# Reading a Nanobody Interface on a UPF0147 Family Protein

What does the binder cover on this target, a UPF0147 family protein from Methanobrevibacter sp.? It covers mostly helix: one stretch near the start of the chain, rich in acidic side chains, and another near its end, with a short piece of loop at the edge. The binder is a nanobody, which reaches this surface through its three variable loops, CDR1, CDR2 and CDR3. Every structure and every effect on binding described here comes from a structure prediction model; none has been measured in a laboratory.

Target sequence: MSSQIDEVCEILDYIADNNTVPRNIREAAGDSSNLLKDEEQDQSIKISTVLGKLDEISNDPNIPVHARTLIWEVLSKLESI

Starting nanobody sequence: QVQLQESGGGLVQAGGSLRVSCAASGRTDNVLGTAWFRQAPGKEREFLAAMWVYGTTEYGDSVRGRFTISRDYAKNSVDLQLDGLRPEDTAVYYCAAMDAFGDVSRVSNYDYWGQGTQVTVSS

Here is the predicted structure of the unmutated complex.
């Protein structure tokens, strides 16, 4: 099991609980973390799904800079897996 | 925009322990990581430990197992517990903060620094 997945989920959970981040982005982060933790789904499918969702929200014009920075790091870590 | 203040330094005998604390104020919403460094006379600043805002920690090789970084939610500080202290641990201990991802051990990645707290370990 990848320690990078564990760290990614910690970042996503931090975003999901951060009230300075808009609700749509918090929900996408939380949903992504939950999907990555779901041991019943294929890992490559989970990663591909999360990559697509997070890439879309990283381009949201309302995203705060600090949230975008965290999401870019998540994308980078997931792509290296 | 971010002010860091260390506290908790002092004089301790070899084998002893100290806890140093780093309080941040100002515009802290962009801080992604907090780290502790130290600098002994005539030496370069040495990376000790870092904590990312989301809780993940990283440690320098020389202090792994002896020093522990943690967040004190009651004081809203990032603390470094210094155990098993030796005379060679004598140094000024600095808190630093970064607002971008990068190598936590690289001094140049930290834009915000405290003034330091002196730790002196007597033999």
């Amino acid at each position: 099991m990848s320690s990078q997945i564990d760290e990614v989920c910690e970042i996503l959970d931090y975003i999901a609980d951060n009230n300075t981040v808009p609700r749509n982005i918090r929900e996408a982060a939380g949903d992504s973390s939950n999907l990555l933790k779901d041991e019943e789904q294929d890992q490559s499918i989970k990663i591909s799904t999360v990559l697509g969702k997070l890439d879309e929200i990283s381009n949201d014009p309302n995203i705060p800079v600090h949230a975008r920075t965290l999401i870019w790091e998540v994308l980078s870590k997931l792509e290296s897996i | 925009q971010v002010q860091l203040q260390e506290s908790g330094g002092g004089l301790v005998q070899a084998g002893g322990s100290l806890r140093v604390s780093c309080a941040a104020s100002g515009r802290t919403d962009n801080v992604l990581g907090t780290a502790w460094f130290r600098q002994a006379p005539g030496k370069e600043r040495e990376f000790l430990a870092a904590m990312w805002v989301y809780g993940t920690t990283e440690y320098g090789d020389s202090v792994r197992g002896r020093f522990t970084i943690s967040r004190d939610y009651a004081k809203n500080s990032v603390d470094l517990q210094l155990d098993g202290l030796r005379p060679e641990d004598t140094a000024v201990y600095y808190c630093a903060a970064m607002d971008a991802f990068g190598d936590v051990s690289r001094v140049s990645n930290y834009d915000y620094w405290g003034q330091g707290t002196q730790v002196t370990v007597s033999s």

Numbering simply counts along each chain as shown. On the target, the early helix offers S3, D6, E7, E10, I11 and Y14; the late helix offers H66, T69, L70 and E73; T20 lies in a loop. In the starting nanobody, CDR2 faces the early helix: V53 rests against Y14, Y54 hydrogen-bonds to E7 and also packs against E10, I11 and Y14, and T56 packs against E7 and hydrogen-bonds to E10. From CDR3, F101 covers T69, L70 and E73.

## CDR1 and CDR3 beside the late helix

What happens when both loops change at once, with D29E in CDR1 and F101M in CDR3? D29 makes only slight contact with the target's H66, while F101 lies across T69, L70 and E73.

Result: predicted affinity is higher, and both substitutions enter the parent sequence. E29 lightly touches T20 as well as H66, M101 keeps only E73, and the binder's L32 now packs against T69. A slimmer, more flexible methionine may let neighbors settle closer, but this round cannot divide the credit.

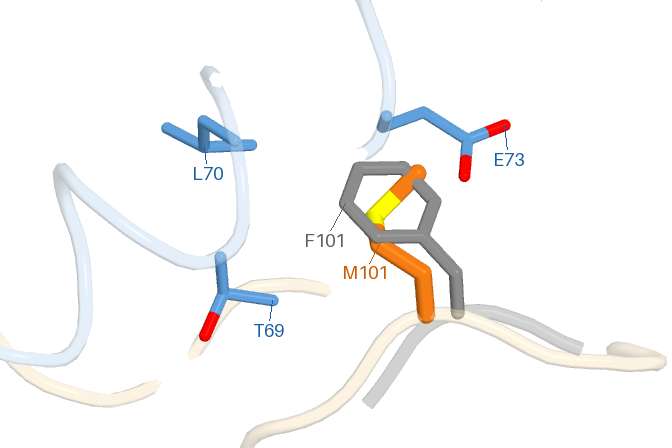
F101M in close-up, with the old side chain gray, the new one orange, and target residues T69, L70 and E73 blue. The close-ups each come from a single predicted structure, whose polar contacts are dashed; only those that persist from model to model count as bonds in the text.

Can the CDR1 position that meets T69 and L70 carry a charge? The substitution is L32K, replacing a greasy side chain that packs against both target residues.

Result: predicted affinity is much lower, so the parent sequence stands. The model finds no dependable placement for K32. Lysine's charge is probably a poor match for a spot where leucine was packing against another leucine.

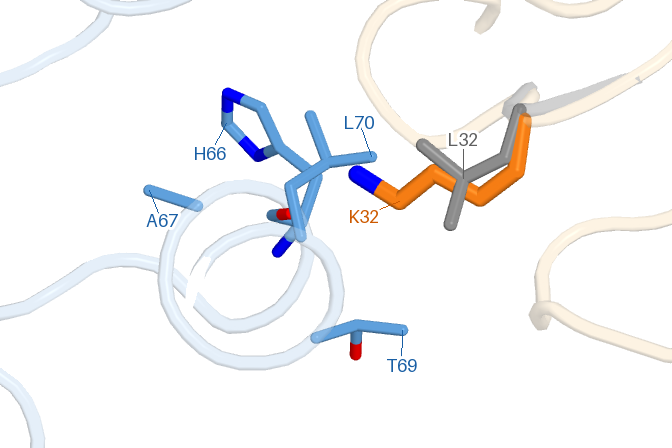
L32K laid onto the earlier design's pose, with target residues H66, A67, T69 and L70.

## CDR2 against Y14

How much side chain does the binder need against the target's Y14? V53A trims the valine that packs there to a single methyl group.

Result: predicted affinity is higher, and A53 joins the parent sequence. The alanine still packs against Y14, and E29 now packs against T20. The smaller residue may simply fit more comfortably beside the bulky tyrosine.

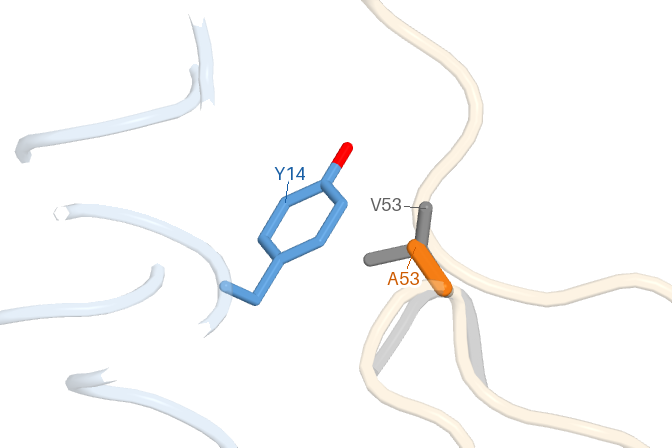
V53A in close-up, with target residue Y14.

## The rim: CDR1 and CDR3 again

Does a negative charge matter at the next CDR1 position? In N30D, the original asparagine only grazes the target's H66.

Result: predicted affinity is essentially unchanged, and the parent sequence keeps N30. D30 grazes H66 just as lightly. A side chain with so little contact probably has little influence, charged or not.

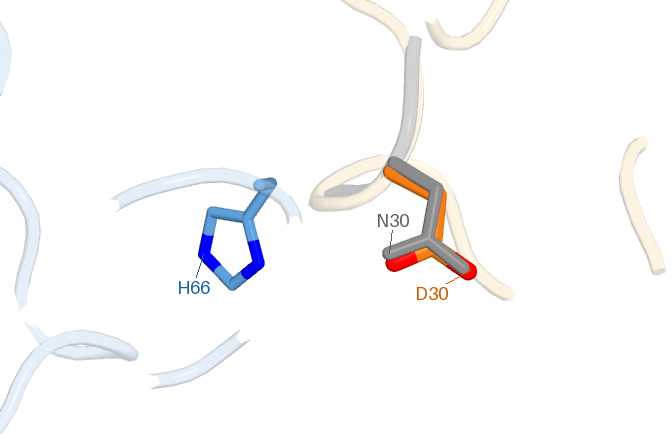
N30D in close-up, with target residue H66.

What if CDR3 takes its phenylalanine back? M101F does this alone, now with E29 and A53 in place; M101 packs against the target's E73.

Result: predicted affinity is much lower, and M101 stays. F101 regains T69 and L70 while keeping E73, yet elsewhere Y54 loses its packing on L70 and T56 loses its packing on E7. The bulky ring may gain its own contacts at the expense of CDR2's. This round also isolates the position: in this background, methionine is clearly preferred to phenylalanine.

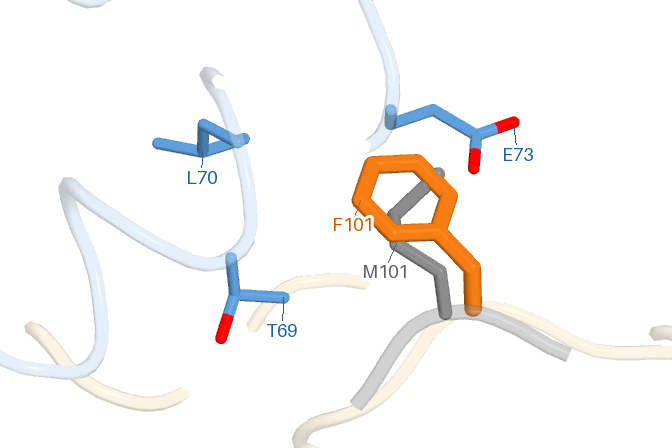
M101F in close-up, with target residues T69, L70 and E73.

Would a shorter, uncharged residue serve at the CDR1 rim? E29N replaces the glutamate that packs against the target's T20.

Result: predicted affinity is lower, and E29 is retained. N29 has only light contact with T20 and H66. Asparagine's shorter reach is a likely reason, though the lost charge could contribute.

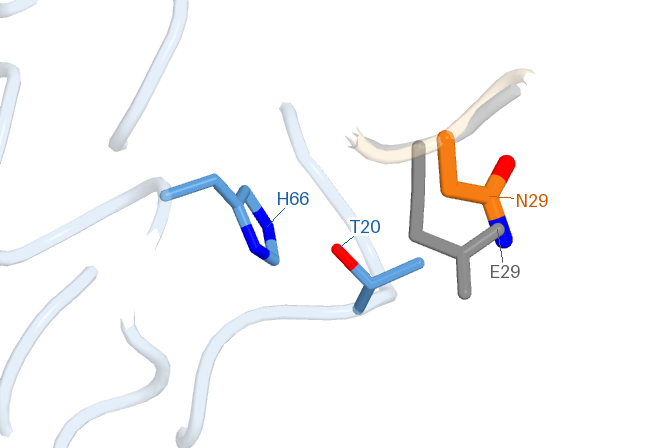
E29N in close-up, with target residues T20 and H66.

## CDR2 over the acidic helix

Can a residue matter when it hardly meets the target? W52H tests a tryptophan that only skims E7.

Result: predicted affinity is much lower, and W52 remains. H52 makes no lasting contact with the target, while Y54 loses L70 and T56 loses its packing on E7. The large tryptophan may help to support the loop, a role that the smaller histidine fills less well.

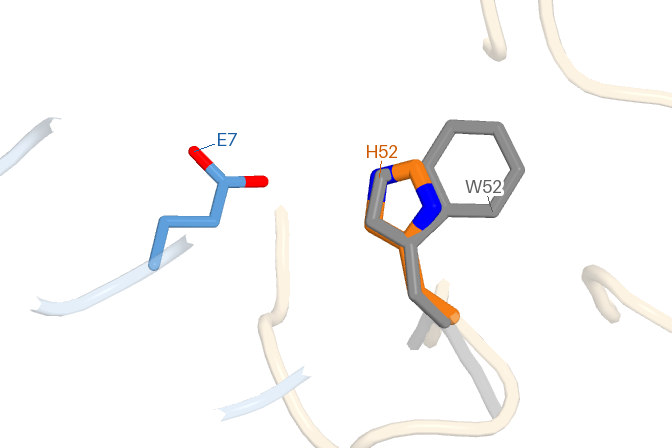
W52H in close-up, with target residue E7.

What does a glutamate do in the middle of this loop? G55E puts one where a glycine, with no side chain to speak of, lightly meets the target's E10.

Result: predicted affinity is much lower, and the parent sequence keeps G55. The model offers no trustworthy position for E55. A negative charge facing an acidic surface should be repelled, which is a plausible cause.

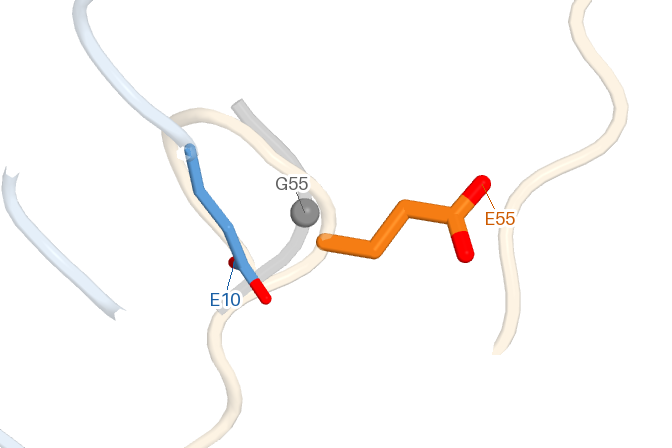
G55E laid onto the earlier design's pose, with target residue E10.

How much of the tyrosine at CDR2's center is needed? Y54S removes its ring. Y54 hydrogen-bonds to the target's E7 and packs against E7, E10, I11, Y14 and L70.

Result: predicted affinity is much lower, and Y54 stays. S54 has no reliably modelled placement. Serine is polar but small, so it probably cannot replace the tyrosine's broad packing surface.

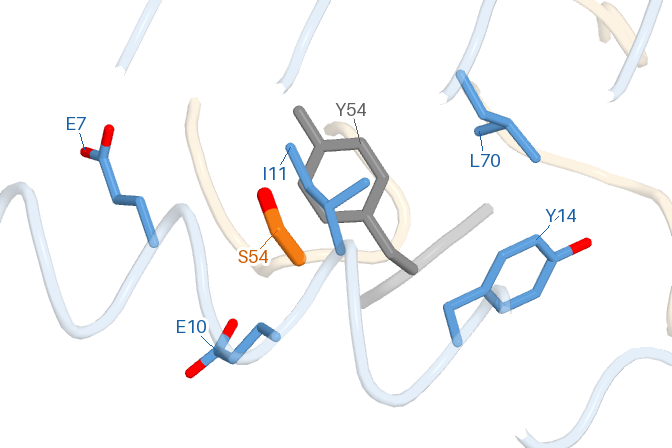
Y54S in close-up, with target residues E7, E10, I11, Y14 and L70.

Could an acidic side chain work at the same place? Y54D gives up the same hydrogen bond and packing, and brings in a negative charge.

Result: once more, predicted affinity is much lower and the parent sequence is unchanged. D54 cannot be placed with confidence. It lacks the ring and probably also meets repulsion from E7 and E10.

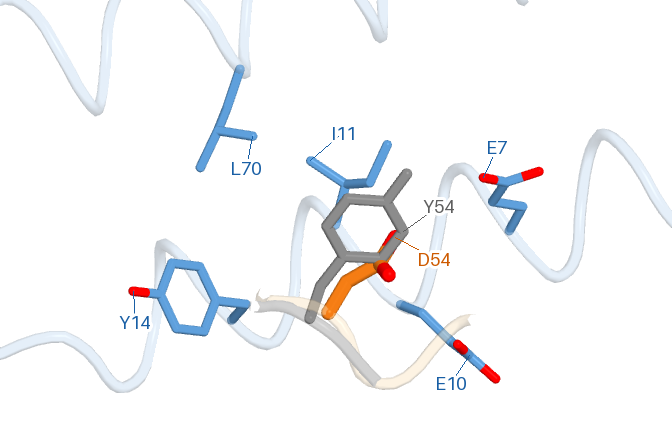
Y54D laid onto the earlier design's pose, with target residues E7, E10, I11, Y14 and L70.

What about a positive charge close by? T56R replaces a threonine that packs against the target's E7 and hydrogen-bonds to E10.

Result: predicted affinity is higher, and R56 enters the parent sequence. The arginine packs against E7 and forms salt bridges with E7 and E10, although Y54 gives up its contact with L70. Opposite charges attract, which likely explains the gain.

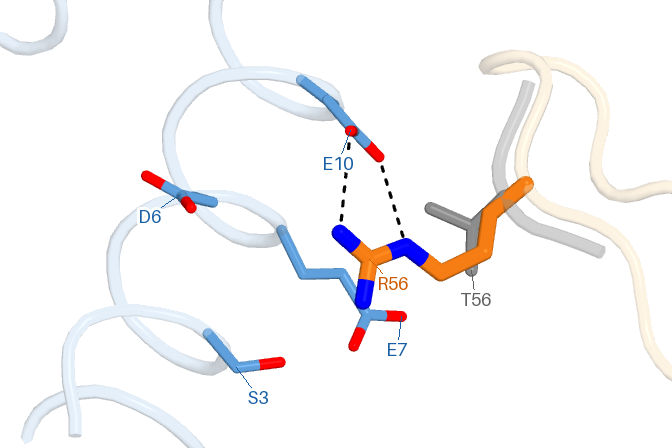
T56R in close-up, with target residues S3, D6, E7 and E10.

Are greasy residues acceptable at both ends of the site? This round pairs L32I in CDR1 with R56L in CDR2. L32 packs against the target's T69 and L70; R56 holds its salt bridges with E7 and E10.

Result: predicted affinity is much lower, and neither substitution is kept. I32 retains T69 but not L70, L56 packs against E7 without any salt bridge, and Y54 regains L70. Losing the arginine's charge is a likely contributor, but the two changes cannot be separated here.

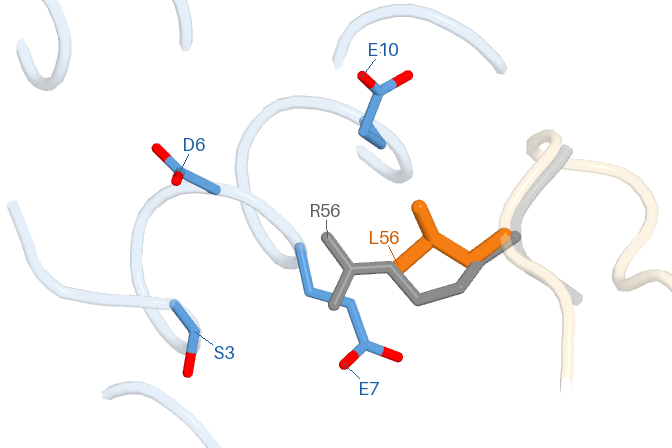
R56L in close-up, with target residues S3, D6, E7 and E10.

Then what does R56 contribute by itself? R56S exchanges it for a small polar residue, removing its packing on the target's E7 and its salt bridges with E7 and E10.

Result: predicted affinity is lower, and R56 stays. S56 hydrogen-bonds to E10, and Y54 again packs against L70. An uncharged serine probably cannot make up for the lost charge pairing.

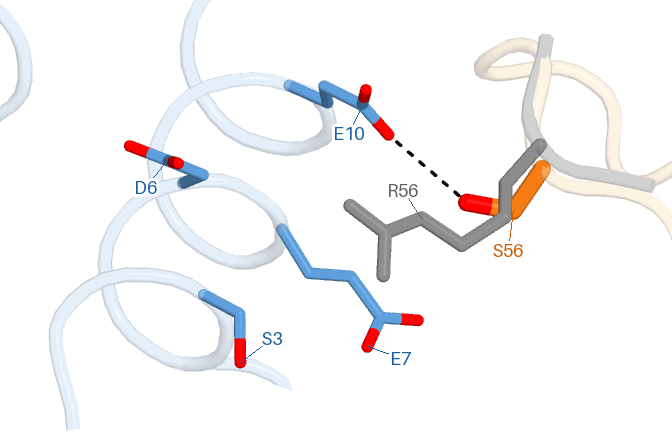
R56S in close-up, with target residues S3, D6, E7 and E10.

## CDR2 and CDR3 together

Does aspartate at position 54 fare differently now that R56 is nearby and CDR3 changes too? The round combines Y54D with A100L. Y54 bonds to the target's E7 and packs against E7, E10, I11 and Y14; A100 just brushes T69.

Result: predicted affinity is much lower, and the parent sequence holds. Neither D54 nor L100 has a dependable placement. The lost ring fits the earlier Y54D result, but the share due to A100L is unknown.

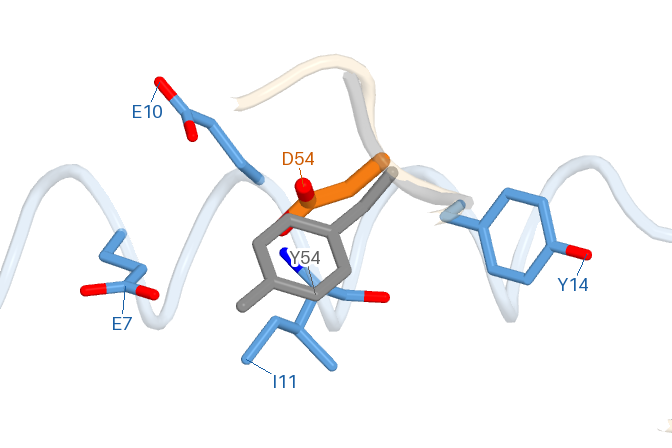
Y54D laid onto the earlier design's pose, with target residues E7, E10, I11 and Y14.

Is any aromatic ring enough? Y54H keeps a ring, but a smaller one, in place of the tyrosine that meets the target's E7, E10, I11 and Y14.

Result: predicted affinity is much lower, so Y54 is kept. H54 is not confidently placed either. Histidine's smaller, more polar ring probably offers too little packing surface.

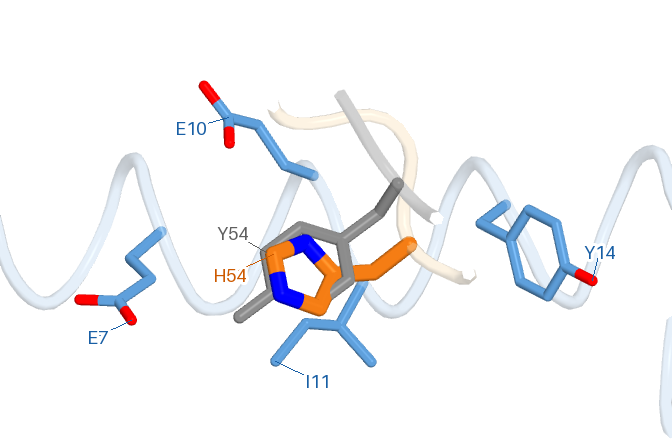
Y54H in close-up, with target residues E7, E10, I11 and Y14.

Can the site take more bulk at two places? A53V restores the valine beside the target's Y14, and A100Y enlarges the CDR3 residue that brushes T69.

Result: predicted affinity is lower, and both alanines stay. V53 still packs against Y14 and Y100 still only brushes T69, so the contacts do not explain the drop. It agrees with the earlier gain from V53A, but A100Y may share the blame.

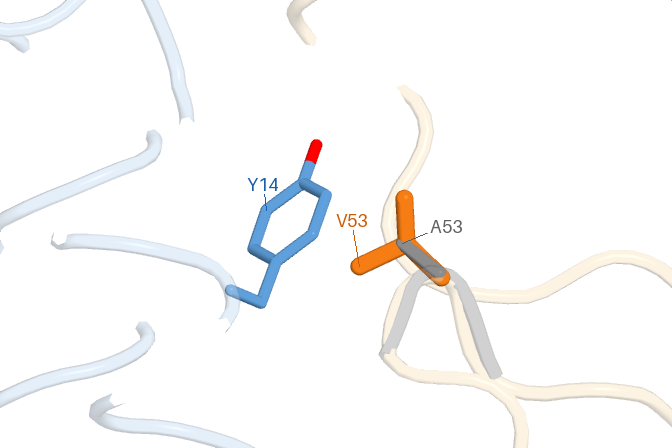
A53V in close-up, with target residue Y14.

## The whole interface

The best design is therefore the parent sequence that has stood since T56R. It carries D29E, V53A, T56R and F101M, and its predicted affinity is much higher than the starting nanobody's. The model is confident in its interface.

Final nanobody sequence: QVQLQESGGGLVQAGGSLRVSCAASGRTENVLGTAWFRQAPGKEREFLAAMWAYGRTEYGDSVRGRFTISRDYAKNSVDLQLDGLRPEDTAVYYCAAMDAMGDVSRVSNYDYWGQGTQVTVSS

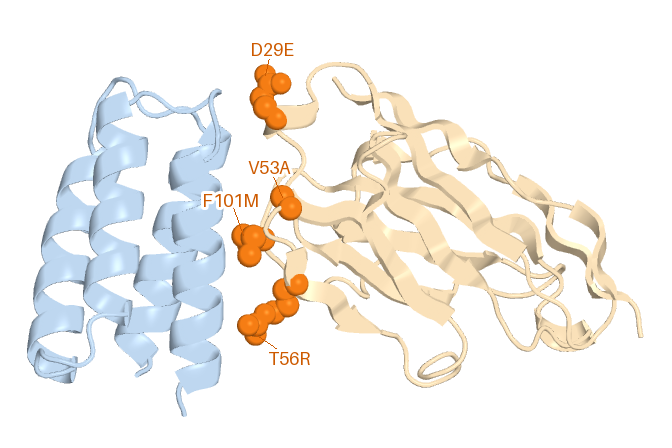
The whole final complex, target pale blue and binder pale orange, with the side chains that differ from the start shown as orange spheres.

What does this target want from a binder? The predictions favor a tyrosine at position 54, over E7, E10, I11 and Y14: serine, aspartate and histidine all fare much worse. Beside it, position 56 favors a positively charged arginine that can pair with E7 and E10; threonine and serine do less well, and leucine failed only in company with L32I. Acidic side chains are best kept out of the middle of CDR2, as G55E and Y54D suggest, and W52 is worth keeping despite its slight contact.

Around this center, size matters. Position 53 favors a small alanine against Y14, and position 101 favors a slim, flexible methionine over phenylalanine, even though phenylalanine touches more of the target. At position 32, leucine suits T69 and L70 and lysine does not; isoleucine remains uncertain, since it was tried only alongside R56L. At position 29, glutamate is favored over asparagine near T20, while its advantage over aspartate was never tested alone. Position 30 seems indifferent to the one change tried, and larger residues at position 100 have no demonstrated benefit, having appeared only in combinations that did worse.